User: How can a nanobody grip a sheet where threonines and hydrophobic side chains lie among charges of both signs? My target is a C-type lysozyme inhibitor domain-containing protein from Burkholderiaceae.

Target: MKRLLACTLAMLGAQAAFAMPLTVPQIQTASTQTTRYDCKGGKSVTVLYTNTRNHQSFAALTVDGRKLLFVNVIAGSGAKYVADQYTWWTKGPQANLYDEMAAKDSSPLLADCETRKK

Starting nanobody: QVQLQESGGGLVQAGGSLRLSCKASGITLDTYEVTWYRQAPGKERELVALIGPFDVTETVDSVKGRFTISRDNVQNTVYLEMNNLKPEDTAVYYCNARFEVSGKDYWGQGTQVTVSS

Here is the predicted structure of the unmutated complex.
Amino acid sequence: MKRLLACTLAMLGAQAAFAMPLTVPQIQTASTQTTRYDCKGGKSVTVLYTNTRNHQSFAALTVDGRKLLFVNVIAGSGAKYVADQYTWWTKGPQANLYDEMAAKDSSPLLADCETRKK
Amino acid sequence: QVQLQESGGGLVQAGGSLRLSCKASGITLDTYEVTWYRQAPGKERELVALIGPFDVTETVDSVKGRFTISRDNVQNTVYLEMNNLKPEDTAVYYCNARFEVSGKDYWGQGTQVTVSS
């Protein structure tokens, strides 16, 4: 007469979720550069630029708690980077951040940004 | 109910070390620019060091090589490691957390650092 109820209580530990960075192994990094900008009204932003071996370009910046990856797109002048509703647009050392869903005559979210000297 | 709480201040002999902590509740510091300021009696508040969202740091020349800022996102805390302290480092040290784009910010109440000769 056989009743072996081996209730093995497996320890259900709370598993900490590992936050892994996004990777795209098919696209190799060629260079990265971090640039700080000082903008109108005492505002500032830090931008991490990534250029890839396949000649794409990205800009990572934080918009009010959201770390966003902007993708370079074709522009008539300067370098235009887009993510969500936002445009980060650089011309040499100068740049602006636009909210493309703002009212037509709204100011940029960041205006007259210049690279921080030294 | 956002709060920044500084700790780790106190009295120390010249040449000594302290580590200041800025612990946050109600916000997550990893998306903020966090700045340590200090204010000595009769002087204007001055920036000491900052750490940005991508862990880019800046330190003013007067403390460069002596002070190091760092962030622990698990503890939601920013540290200021202060070494080789001098009497002129005596001040109330304040933590500030600011969103880079909107400029929305929060301040701690400050912690006193006193360096005796």

Expert: It has to cover nonpolar surface while giving buried polar groups partners to replace water. All structures here come from modelling, and all binding effects are predicted from them, not measured. Numbering is sequential along each chain, with no antibody scheme.

User: Take each step against the best design so far. Would Phe99Thr+Ser102Met make binding worse or better?

Expert: Worse, in the prediction. In the binder's CDR3, Phe99 rests against the target's Asp64–Gly65 loop, while Ser102 hydrogen-bonds to target Asp64 through both backbone and side chain. Threonine offers less surface and methionine has no hydroxyl, but the variant cannot be placed reliably, so either could be responsible.

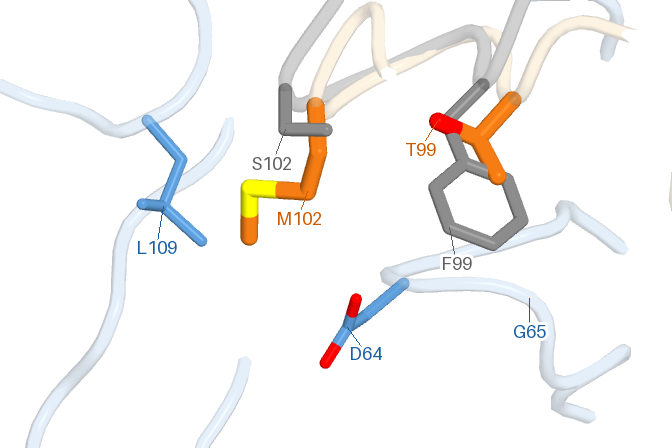
Phe99Thr+Ser102Met near target Asp64, Gly65 and Leu109, with old side chains gray, new ones orange and target residues blue. Throughout, dashed lines are the polar contacts of just the one model drawn; a bond that most other predictions lack is treated as absent in the text.

User: Say we introduce Gly52Phe+Gly103Ser. Gain, loss or no real change?

Expert: A large predicted loss. Neither binder glycine touches the target steadily, and no dependable complex emerges. A phenyl ring may not fit in CDR2, or the loops may need glycine's flexibility; the contacts cannot say.

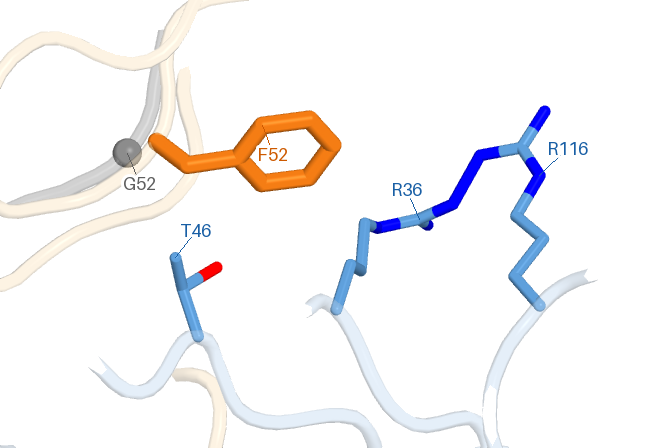
Gly52Phe beside target Arg36, Thr46 and Arg116.

User: Were the binder to carry Glu100Asp+Ser102Asp, how would it fare?

Expert: Likely far worse. Binder Glu100 forms a salt bridge with target Arg36, lies against Val45 and hydrogen-bonds to Thr46. The new geometry is uncertain, but a shorter acid may fall short of those partners, while binder Asp102 would bring a like charge toward target Asp64.

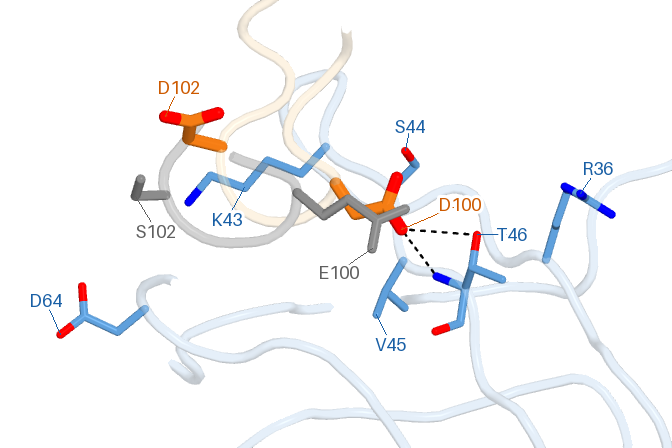
Glu100Asp+Ser102Asp with target Arg36, Val45, Thr46 and Asp64.

User: Would you expect Gly52Ala to help engage the target?

Expert: Yes, it should help. The added methyl meets target Arg36, plausibly filling a small gap. Binder Glu33 and Glu100 also gain contact with target Ser44, and binder Phe54 with target Thr46, though binder Pro53 leaves target Thr62. This becomes the best design so far, and Ala52 carries forward.

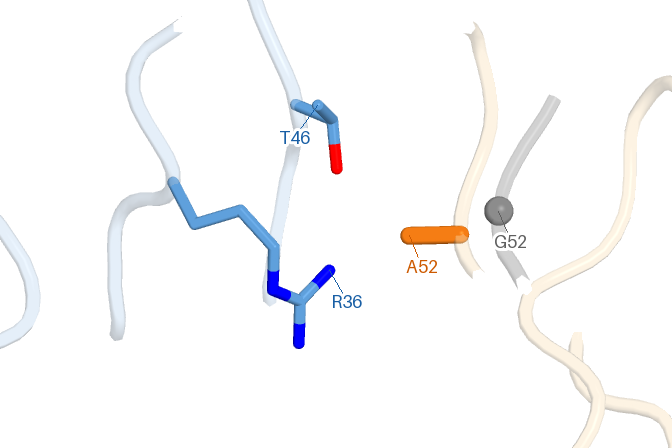
Gly52Ala beside target Arg36 and Thr46.

User: Does Ser102Lys improve recognition?

Expert: No, predicted recognition worsens sharply. Lysine makes a salt bridge with target Asp64, but serine's hydrogen bonds disappear, and binder Arg98 comes near the like-charged target Arg116. A flexible charge pair apparently cannot replace a short, closely fitted polar contact.

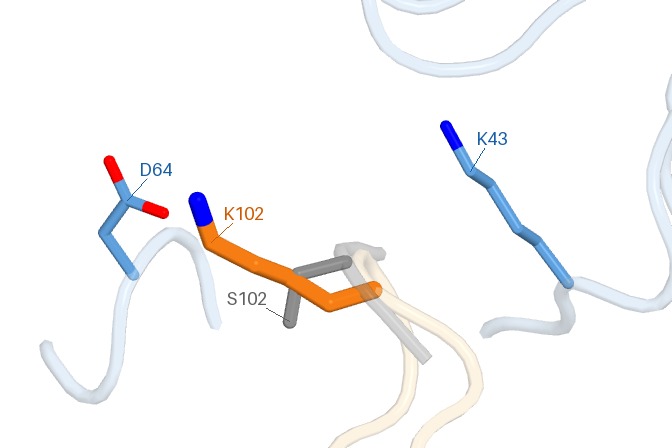
Ser102Lys with target Lys43 and Asp64.

User: Does the Thr28Ile variant bind more tightly or more loosely?

Expert: Neither; it is expected to bind about as well. This CDR1 position makes no lasting target contact with either side chain, which probably explains the indifference. The mutation is not kept.

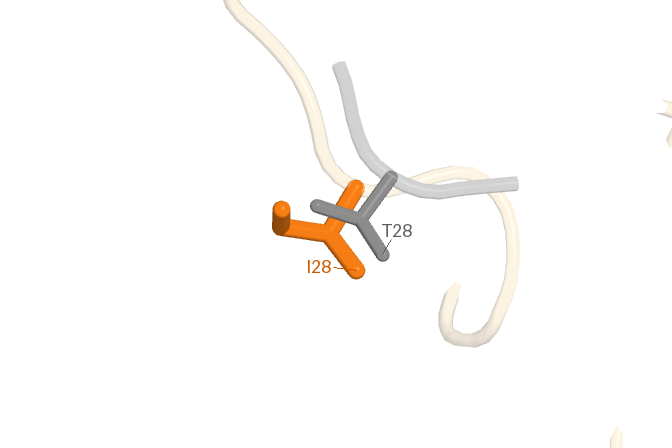
Thr28Ile, with no target residue near enough to draw.

User: Hypothetically, would Ala52Gln+Val56Gln make binding worse or better?

Expert: Far worse, as modelled. Binder Ala52 touches target Arg36, and binder Val56 covers target Thr34, Arg36 and Thr46. Longer, polar glutamines may crowd this patch or be costly to strip of water, though there is no trustworthy arrangement to check.

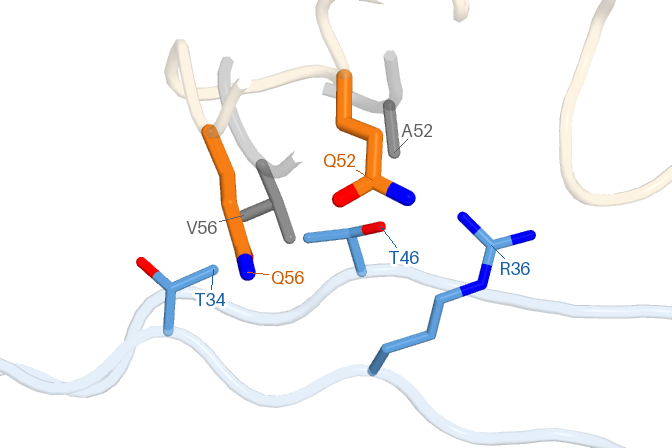
Ala52Gln+Val56Gln near target Thr34, Arg36 and Thr46.

User: Suppose we make Pro53Arg. Gain or loss?

Expert: A large computed loss. Binder Pro53 only grazes target Thr46, so lost contact explains little, and the arginine variant has no convincing placement. Proline's ring may hold CDR2 in shape, or arginine may be too bulky.

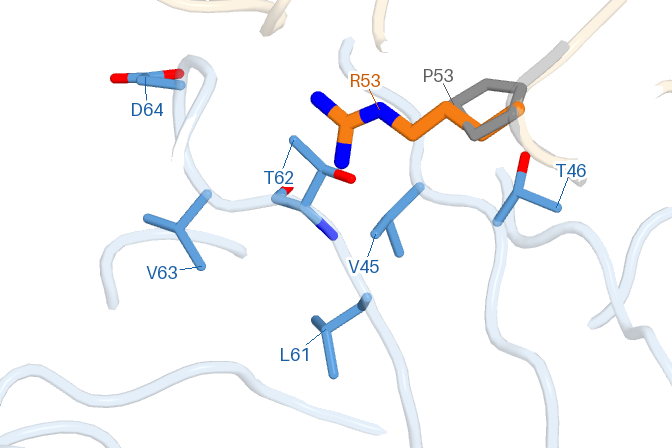
Pro53Arg overlaid on the earlier design's pose, near target Thr46, Leu61 and Thr62.

User: How would a binder carrying Thr31Glu+Val56Trp fare?

Expert: Likely better than the best design so far. Trp56 keeps valine's partners and adds target Thr35, suggesting that a broad ring suits these threonines and the flat end of Arg36. Glu31 retains target Gly65 but gives up Thr62 and Lys67. Binder Pro53 regains target Thr62, and binder Val101 gains a backbone hydrogen bond to target Lys43. Both mutations carry forward, their separate shares unknown.

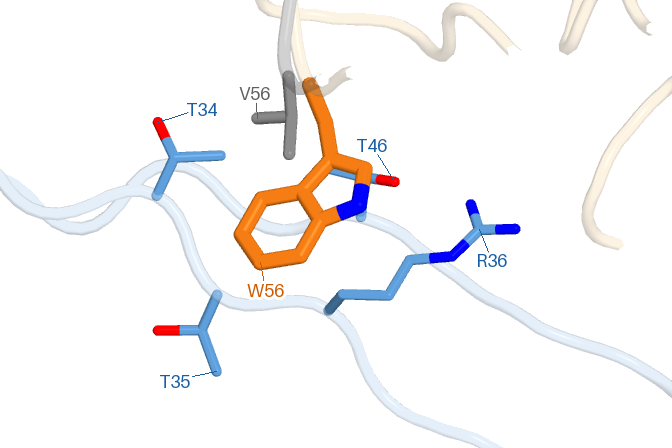
Val56Trp with target Thr34, Thr35, Arg36 and Thr46.

User: Should Pro53Asn+Ser102Arg help engagement?

Expert: No, it should hinder it greatly. Asn53 hydrogen-bonds to target Thr62, while Arg102 pairs with target Asp64 and touches Leu109. Yet proline's packing, serine's hydrogen bonds and the bond from binder Val101 to target Lys43 all go. The new contacts seem poor compensation.

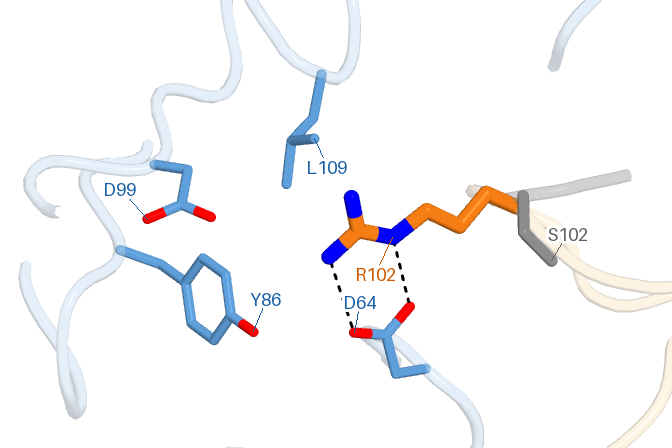
Ser102Arg among target Asp64, Tyr86, Asp99 and Leu109.

User: Does Glu31Asp+Trp56Asp confer improved recognition?

Expert: No, it is predicted to be much poorer. Asp31 forms a salt bridge with target Lys67, and Asp56 with target Arg36 and Lys118. However, most of the ring's packing vanishes, and binder Glu33 and Glu58 lose their bridges to target Arg36 and Arg116, respectively. The new charge pairs may merely displace existing ones.

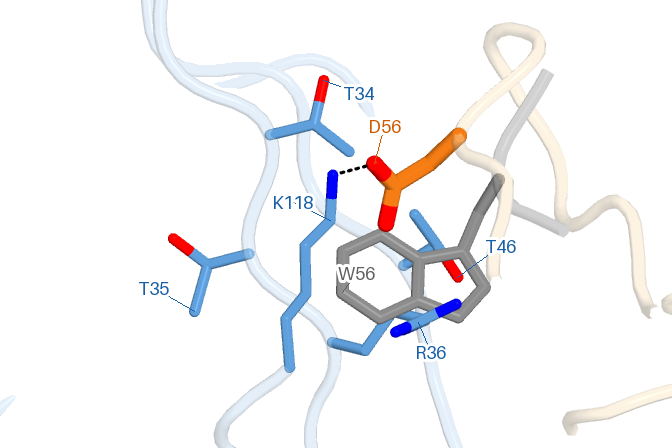
Trp56Asp near target Thr34, Arg36 and Lys118.

User: Is binding tighter or looser with Trp56Ala+Phe99Pro?

Expert: Much looser, by prediction. Ala56 reaches only target Arg36, and Pro99 loses hold of target Asp64 and Gly65. Binder Ser102 also loses its backbone hydrogen bond to that aspartate, perhaps because proline reshapes CDR3.

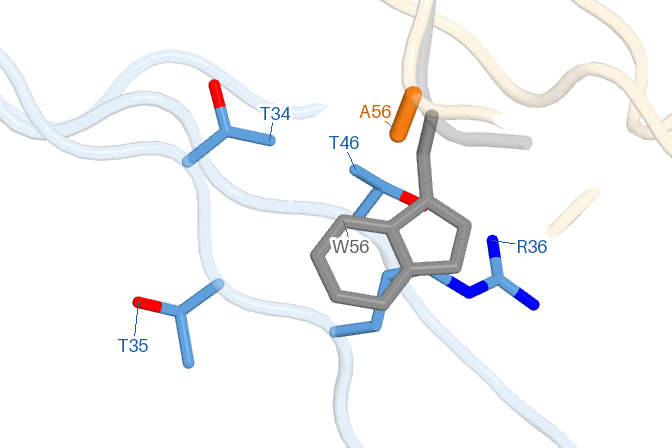
Trp56Ala from the paired mutations, with target Thr34, Thr35, Arg36 and Thr46.

User: Would Trp56Ala alone be worse or better?

Expert: Worse, as computed, though less severely than the pair. Alanine again gives up target Thr34, Thr35 and Thr46. This isolates a contribution from the tryptophan and suggests that Phe99Pro adds damage in the previous step.

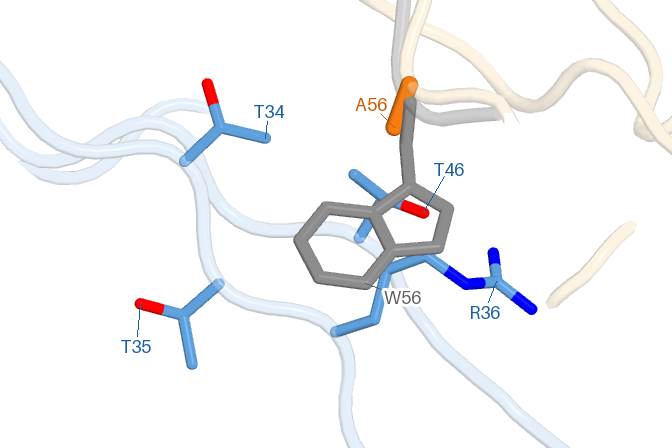
Trp56Ala alone, with target Thr34, Thr35, Arg36 and Thr46.

User: Say we engineer in Glu33Tyr+Pro53Asn. Gain, loss or no real change?

Expert: A heavy predicted loss. Neutral tyrosine cannot reproduce binder Glu33's salt bridge with target Arg36, and asparagine removes the rigid ring resting on target Thr62. Both are plausible causes, but the variant's own contacts are unresolved.

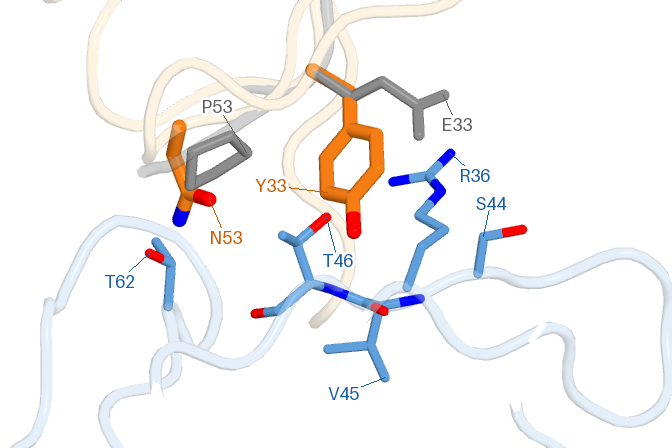
Glu33Tyr+Pro53Asn overlaid on the earlier design's pose, near target Arg36, Ser44 and Thr62.

User: With Asp30Arg+Ser102Leu, how would the binder fare?

Expert: Likely far worse. Binder Asp30 pairs with target Lys67, which arginine could repel, and leucine lacks the hydroxyl that serine offers target Asp64. Without a reliable structure, these remain inferences.

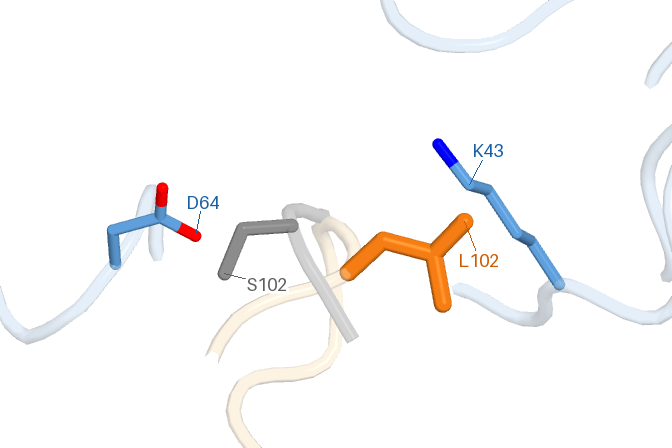
Ser102Leu overlaid on the earlier design's pose, beside target Lys43 and Asp64.

User: Would you expect Phe99Tyr to help?

Expert: No, predicted engagement seems unaffected. Either ring lies against target Asp64 and Gly65, and the hydroxyl finds no evident partner. The binder keeps Phe99.

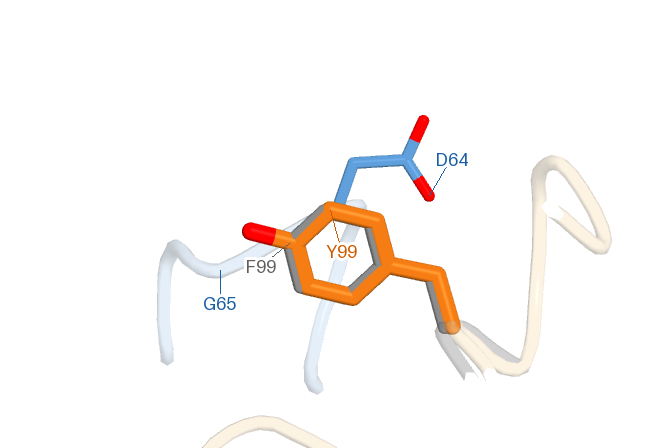
Phe99Tyr beside target Asp64 and Gly65.

User: Which design is best overall?

Expert: The one carrying Thr31Glu+Gly52Ala+Val56Trp. Its interface is modelled with confidence, and its predicted binding is far better than that of the starting nanobody.

Its sequence: QVQLQESGGGLVQAGGSLRLSCKASGITLDEYEVTWYRQAPGKERELVALIAPFDWTETVDSVKGRFTISRDNVQNTVYLEMNNLKPEDTAVYYCNARFEVSGKDYWGQGTQVTVSS

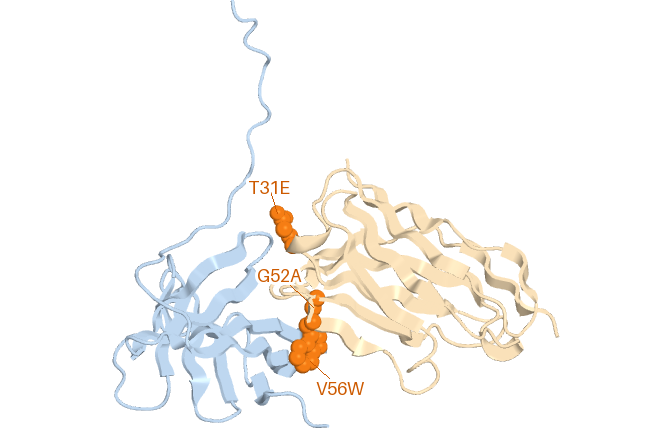
The final complex, target pale blue and binder pale orange, with the side chains changed by Thr31Glu+Gly52Ala+Val56Trp as orange spheres.

User: What does this target want from a binder?

Expert: The predictions favor a CDR2 that packs closely over the target's strands: a small alanine at binder position 52 against target Arg36, proline at 53, and a broad aromatic at 56. Binder Phe54 and Val101 cover hydrophobic patches around target Leu61 and Leu97, respectively, although neither is varied.

In CDR3, they favor an aromatic at 99 and serine at 102 against target Asp64. Every variant replacing that serine fares worse, though only lysine is tried alone. The favored binder also keeps its acids facing the target's bases: Glu33 and Glu100 with Arg36, Glu58 with Arg116, and Asp30 with Lys67.

They disfavor variants with bulk at 52 or 102, without proline at 53, or lacking the ring at 56 or 99, with much of that evidence coming from paired mutations. They also argue against adding a salt bridge at the cost of existing packing or hydrogen bonds.